A proline, its ring closed onto its own backbone, sits in a loop of the target site, among strands and other loops bearing valines, threonines and charged residues. The target is an (S)-ureidoglycine aminohydrolase cupin domain-containing protein from Micrococcales, possibly just one domain of it.

Target sequence: MTQMTTTAPQARVLRNVENASLAQLVLKPTAVNGTEPSDAVDNVATMDASKIDLGFWACSPGVFKTARTGVNEIILVLQGSGTLVSDQGERVDHSVGDLVLIPDGWSGFWEIHEHFKKHYVTVAV

Starting design, an 82-residue helical minibinder: MLTEEEIKEALQYIVRYFRDGDDRGNRKIKKLIKNFKENKEIKQELVEKLLKIMEEEKDAKKMNEKALKLLEKVAKKLGIKL

Computed backbone of the complex, before any changes:
């Protein structure tokens, strides 16, 4: 008698992702005039029916407007340094080795001080 | 392969990216590029035009203006409300 098997959830390994090649950097459309921050992203995986995205992002120096709508973001800084400046003027500096938590509803500017790279996870709320 | 619903979602994120600076727009553009050869409709033309605007415009305000106009036009064709 043939035994039916069910598909069990499986663990996955994404190898060598810390050196992910981020392709051509492109000027951010929300760049502050007088700066030319350019970025690239590689969203390497999703989980939980796309509620969770994770990957890598790089950006050249500059300042741009940014916000988080419908997600919380968790960032590990891999390279460089930056400052998040909220619409209320609060400044949060960060550099290599720091975790940065950007909650849903946050809005402001990101100052990128030197070539920046992060690993990110976003979770839909 | 992106479904039509996923394409609509990507366009909405792209609008948020240009309007509000929500970084998730770049991820959706990348997904559209990966899958546009599986869909020959206006999506391929949209992606090419949007990428060209992003590469060629040095003034972020002008880039935003052009991209939003293009996205509004495409949204009308697809029945998506922005």
């Amino acid at each position: 008698m043939t035994q039916m098997t069910t598909t069990a959830p499986q663990a996955r390994v994404l190898r060598n992702v810390e050196n992910a090649s981020l392709a051509q950097l492109v000027l951010k459309p929300t760049a502050v005039n007088g700066t030319e921050p350019s970025d690239a992203v590689d969203n390497v995986a999703t989980m939980d029916a796309s509620k969770i995205d994770l990957g890598f992002w790089a950006c050249s120096p500059g300042v741009f407007k940014t916000a988080r709508t419908g997600v919380n973001e968790i960032i590990l800084v891999l390279q460089g340094s930056g400052t998040l400046v909220s619409d209320q003027g609060e400044r949060v500096d960060h550099s290599v080795g720091d975790l940065v938590l950007i909650p849903d509803g946050w809005s402001g500017f990101w100052e990128i001080h030197e070539h920046f790279k992060k690993h990110y996870v976003t979770v839909a709320v | 392969m992106l479904t039509e619903e996923e394409i609509k979602e990507a366009l909405q994120y792209i609008v948020r990216y240009f309007r509000d600076g929500d970084d998730r727009g770049n991820r959706k553009i990348k997904k559209l590029i990966k899958n546009f050869k599986e869909n020959k409709e206006i999506k391929q033309e949209l992606v090419e035009k949007l990428l060209k605007i992003m590469e060629e415009e040095k003034d972020a305000k002008k880039m935003n203006e052009k991209a939003l106009k293009l996205l509004e036009k495409v949204a009308k064709k697809l029945g998506i409300k922005l």

All structures and binding outcomes here come from computational prediction rather than measurement. Substitutions are always in the binder, and the starting design is the first lead.

## Mutant 1: position 64

Engineered into the starting design, N to Q at position 64 greatly tightens predicted binding. The start has no reliable placement on the target, whereas this mutant settles with Q64, in helix 4, grazing target P29 and T30. The extra methylene may help the amide reach that loop, though such light contact hardly explains so large a gain. This becomes the current lead.

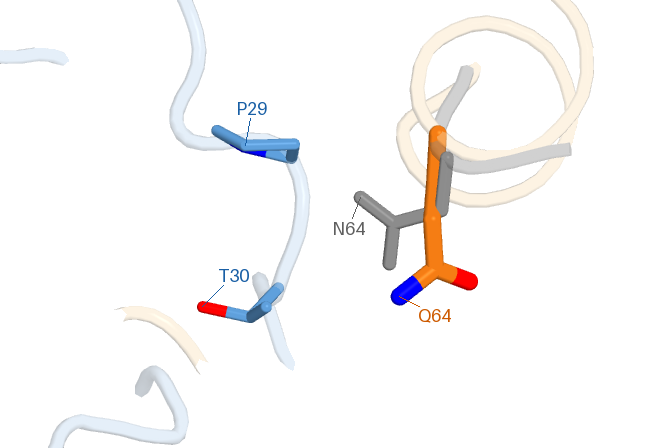
N to Q at position 64 beside target P29 and T30, with the old side chain gray, the new one orange and target residues blue. The close-ups each come from a single predicted structure, whose polar contacts are dashed; the text counts only contacts that most of the models share.

## Mutant 2: position 54

The complex bearing M to I at position 54 is likely looser than with the current lead. Both side chains rest against target V26 from helix 3, while contacts shift elsewhere: binder K30 gains a salt bridge to target D39, and binder N26 leaves target V41. Flexible methionine may fit better than branched isoleucine. M54 stays.

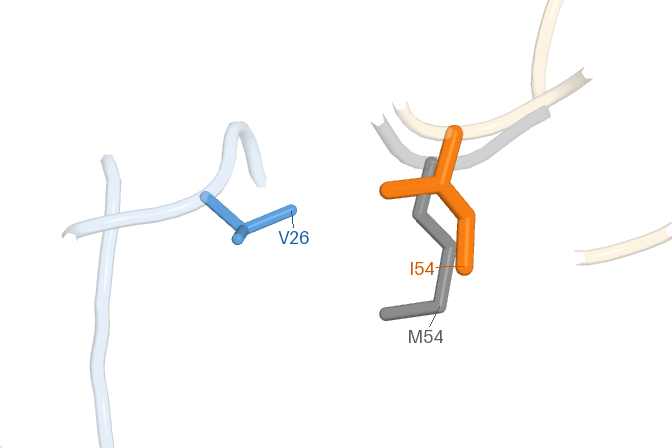
M to I at position 54 beside target V26.

## Mutant 3: positions 16 and 63

Checked in silico, R to S at position 16 with M to W at position 63 looks like a major downgrade. In the current lead, R16 in helix 1 leans on target T69, and M63 in helix 4 covers target L27 and P29. The mutant has no dependable docking. Serine may be too short or tryptophan too bulky; neither is kept.

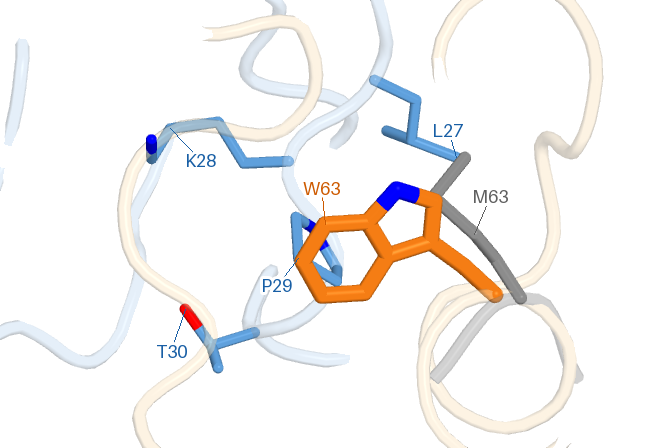
M to W at position 63, overlaid on the earlier pose, with target L27, K28, P29 and T30.

## Mutant 4: position 22

Introducing D to Y at position 22 sharply loosens predicted binding. Binder D22, in the loop between helices 1 and 2, hydrogen-bonds to both the backbone and side chain of target T69. With tyrosine, placement becomes uncertain, probably because a large ring cannot reproduce the bonds of a compact carboxylate. D22 stays.

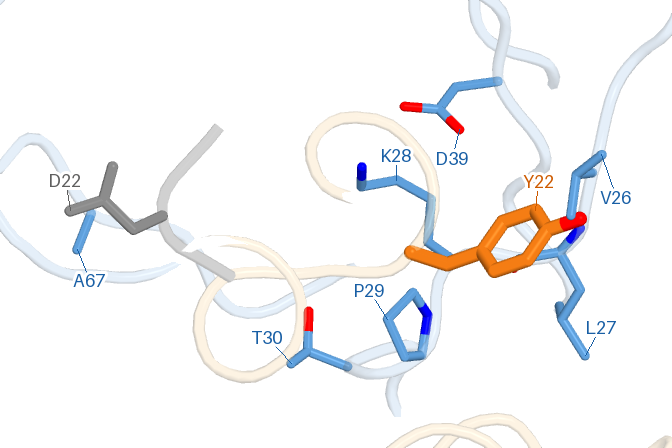
D to Y at position 22, overlaid on the earlier pose, with target residues including K28, P29, D39 and A67.

## Mutant 5: positions 21 and 64

With G to Q at position 21 and Q to N at position 64, the complex is likely far looser. The backbone of binder loop residue G21 hydrogen-bonds to target T66 and A67 in the current lead, while Q64 skims the proline loop. No clear binding mode survives. Restoring N64 alone would recreate the start, so this pair says little about position 21. Both are dropped.

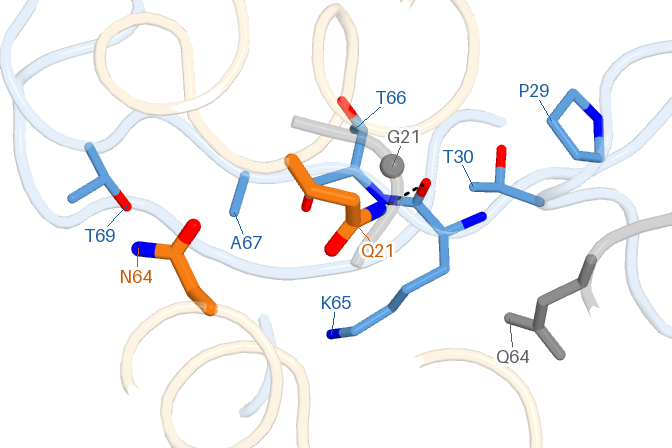
G to Q at position 21 and Q to N at position 64, with target residues including P29, T30, T66 and A67.

## Mutant 6: position 22

Modelled on the current lead, D to N at position 22 looks like a downgrade. Asparagine only brushes target T66, A67 and T69, and the hydrogen bonds to T69 disappear, along with some packing elsewhere. Since the two side chains are similar in size, the carboxylate's charge or its two acceptor oxygens probably matter. D22 is retained.

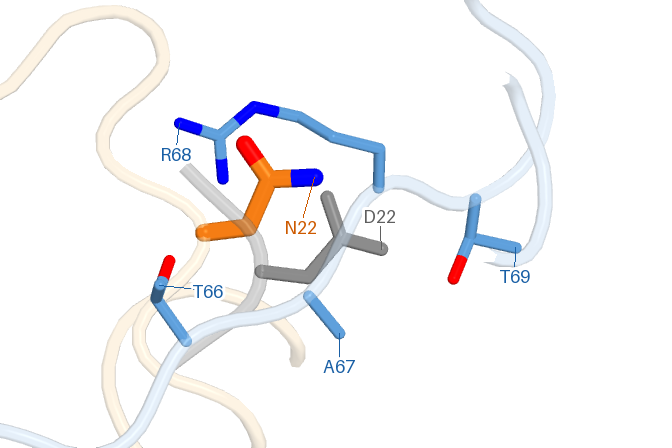
D to N at position 22 beside target T66, A67, R68 and T69.

## Mutant 7: positions 23 and 27

Together, D to K at position 23 and R to M at position 27 greatly weaken computed binding. In the lead's helix 2, D23 forms a salt bridge with target K28 and a backbone hydrogen bond with A67, while R27 lies across target V41, N43 and Y120. The mutant finds no convincing placement and is discarded. Charge reversal near K28 or loss of the guanidinium could be responsible.

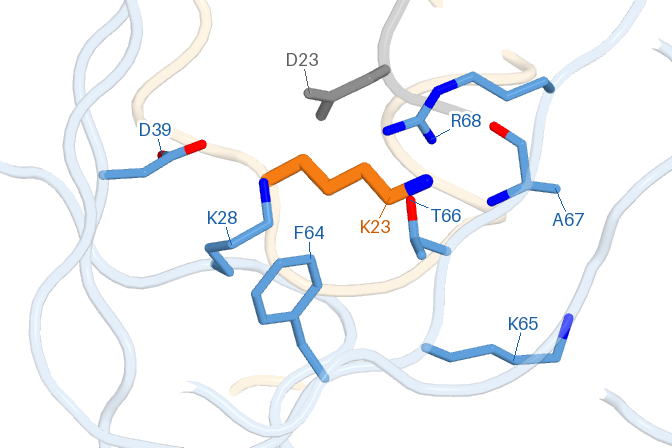
D to K at position 23, overlaid on the earlier pose, with target residues including K28, D39, A67 and R68.

## Mutant 8: positions 26 and 60

The complex carrying N to L at position 26 and A to L at position 60 is likely much looser. Binder N26 in helix 2 hydrogen-bonds to target D39, and A60 in helix 4 nestles against target L27, P29 and A31. With both leucines, docking is unresolved. One removes a polar partner and the other may crowd a snug spot. The current lead stands.

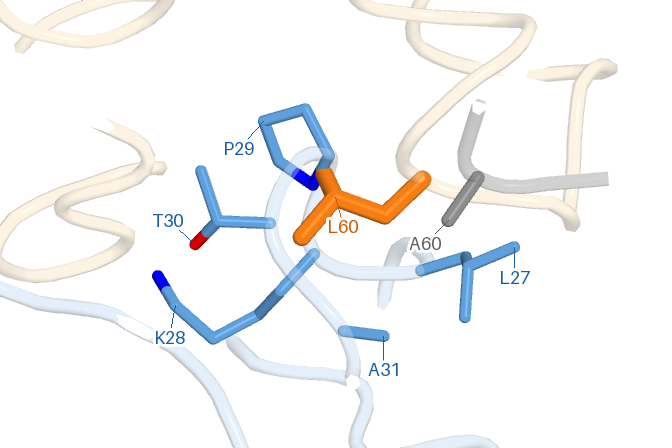
A to L at position 60, overlaid on the earlier pose, with target L27 through A31.

## Mutant 9: positions 22 and 24

In silico, D to M at position 22 with R to M at position 24 looks like a steep downgrade. Binder D22 had bonded to target T69, and R24 in helix 2 had rested on target V71; now no trustworthy arrangement emerges. Losing the carboxylate fits the earlier results at position 22, but the share of position 24 is unknown. Neither carries forward.

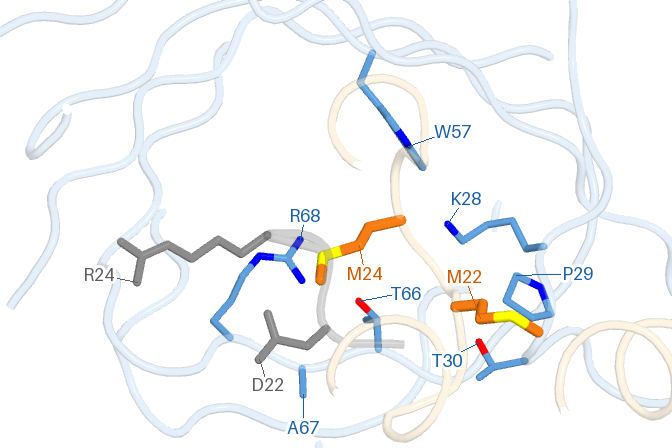
D to M at position 22 and R to M at position 24, overlaid on the earlier pose, with target residues including W57, T66, A67 and R68.

## Mutant 10: position 21

Engineered alone into the current lead, G to Q at position 21 severely loosens predicted binding. The binder no longer docks reliably, even with Q64 present. Glycine probably permits the close approach or loop geometry behind its backbone bonds to target T66 and A67. G21 stays.

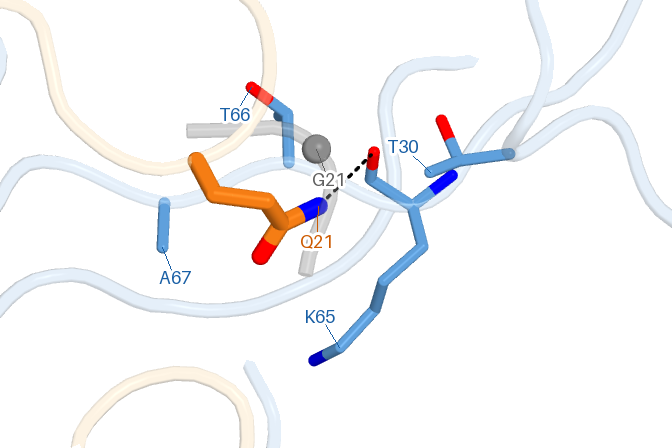
G to Q at position 21 with target T30, K65, T66 and A67.

## Mutant 11: position 23

The complex with D to Y at position 23 is likely far looser. Tyrosine removes a possible repulsion from target D39, but also forfeits the salt bridge to target K28, and placement becomes doubtful. Its bulk may disturb the backbone pairing with target A67. D23 is kept.

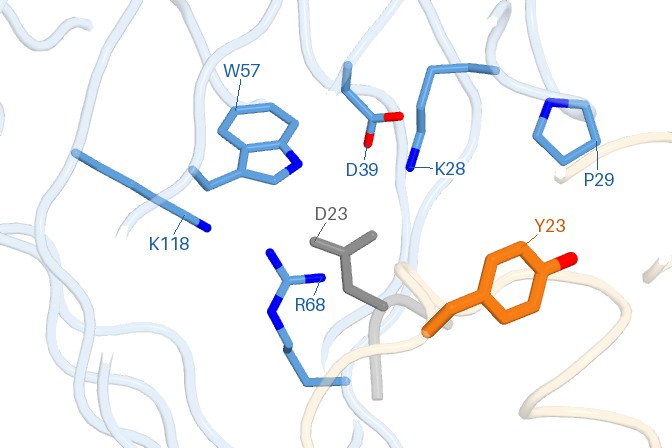
D to Y at position 23 with target residues including K28, D39, W57 and R68.

## Mutant 12: positions 58 and 64

Checked computationally, K to M at position 58 with Q to R at position 64 looks like an upgrade. Binder loop position 58 makes only glancing contact with target L27 either way. R64 hydrogen-bonds to the backbone of target P29, which Q64 merely grazed, while binder N26 loses its bond to target D39. Neither substitution can be credited alone, and both enter the current lead.

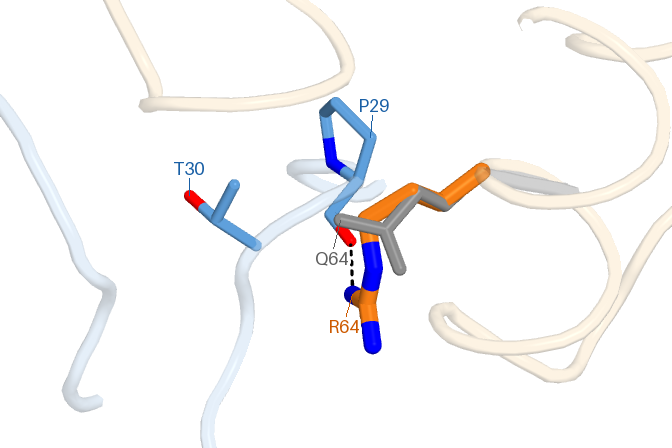
Q to R at position 64 beside target P29 and T30.

## Mutant 13: positions 18 and 30

Introducing F to V at position 18 and K to L at position 30 greatly loosens modelled binding. In the current lead, F18 in helix 1 sits against target P29, and K30 in helix 2 lies along target V41, hydrogen-bonding to its backbone. The mutant lacks a credible placement and is dropped. Valine may fall short of the proline, and leucine's side chain cannot donate that bond.

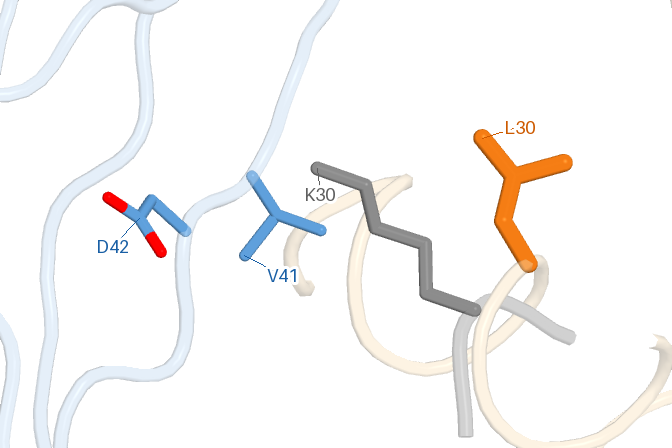
K to L at position 30, overlaid on the earlier pose, with target V41 and D42.

## Mutant 14: positions 44 and 64

The complex bearing Q to N at position 44 and R to Q at position 64 is likely tighter. Binder loop position 44 has no lasting target contact before or after, and Q64 trades arginine's hydrogen bond for packing against target P29. Binder G21 and D23 gain backbone bonds to target A67, with D23 leaving target K28 and D39 for R68. This reseating may explain the gain, though which substitution drives it is unclear. Both join M58 in the current lead.

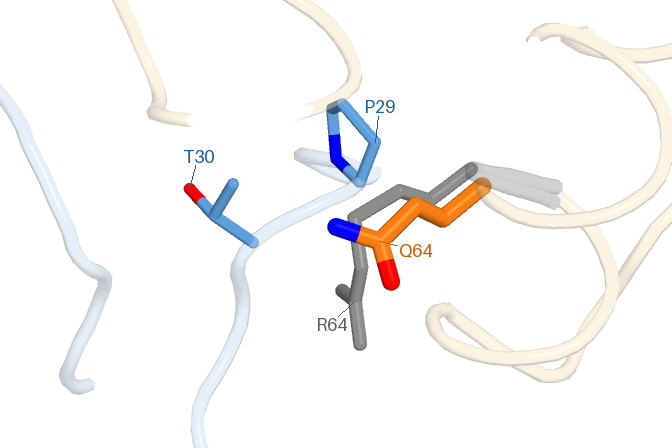
R to Q at position 64 beside target P29 and T30.

## Mutant 15: positions 20 and 27

In silico, D to W at position 20 with R to M at position 27 looks like a large downgrade. Binder D20 in helix 1 forms a salt bridge with target K65. Binder R27, besides its packing, now pairs with target D53 and hydrogen-bonds to T122. Neutral replacements cannot keep either salt bridge, which may be why no stable placement appears. Both are rejected.

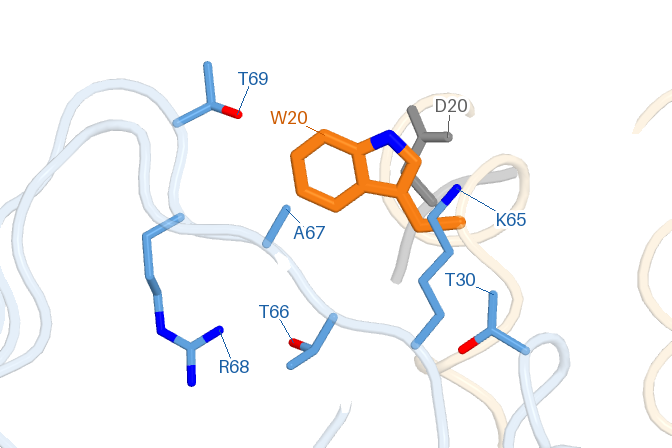
D to W at position 20, overlaid on the earlier pose, with target T30 and K65 through T69.

## Mutant 16: positions 23 and 26

Built into the current lead, D to Y at position 23 and N to A at position 26 sharply weaken predicted binding. Beforehand, binder D23 engages target A67 and R68, and N26 again bonds to target D39. Afterwards the binder sits differently, and neither position holds a consistent contact. Tyrosine alone was damaging in mutant 11, so it may suffice here. Neither is kept.

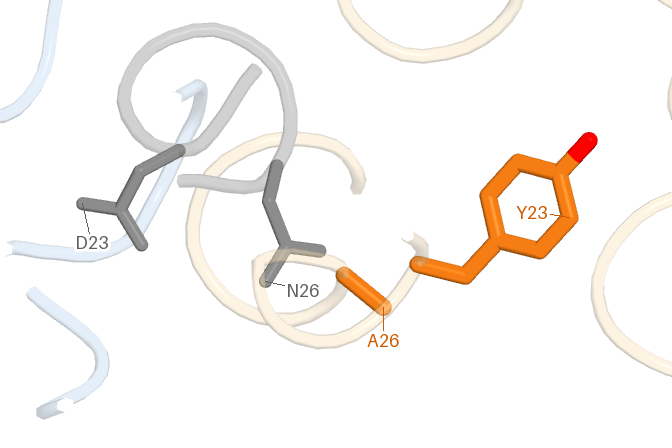
D to Y at position 23 and N to A at position 26, with the old binder overlaid on the new pose and no target residue near enough to draw.

## What the predictions favor

Mutant 14 is the best overall, with a confidently modelled interface and far better predicted binding than the start, from which it differs by N44, M58 and Q64.

Final sequence: MLTEEEIKEALQYIVRYFRDGDDRGNRKIKKLIKNFKENKEIKNELVEKLLKIMEEEMDAKKMQEKALKLLEKVAKKLGIKL

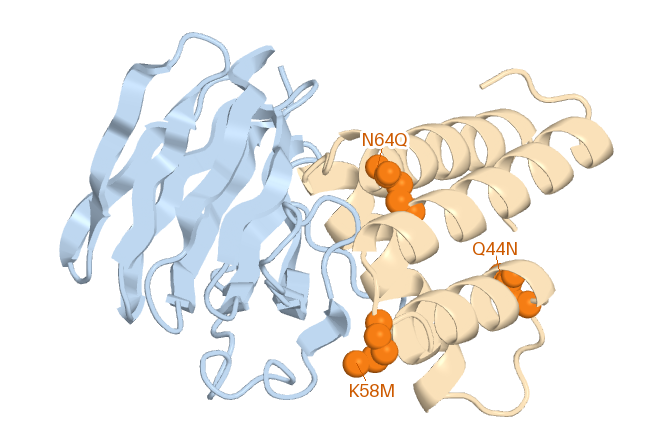
The whole final complex, with the target pale blue, the binder pale orange and side chains that differ from the start as orange spheres.

The predictions favor a binder that surrounds target P29 with aromatic Y17 and F18, small A60, flexible M63 and Q64, while M54 covers target V26. Glutamine at position 64 is the only gain isolated by a single substitution; arginine is also accommodated there.

They also favor a compact, acidic turn along target K65 through T69: binder D20 for a salt bridge, G21 and D23 for backbone pairing, and D22 for hydrogen bonds to T69. From helix 2, polar N26 and positive K30 meet target D39, and the long, positive R27 reaches target D53 and T122.

The clearest things to avoid are asparagine at binder position 64, glutamine at 21, replacing the carboxylate at 22, tyrosine at 23 and isoleucine at 54. Extra bulk at 60 or 63, a smaller residue at 18, and hydrophobic replacements at 20, 26, 27 or 30 also look unfavorable, though that evidence comes only from paired substitutions.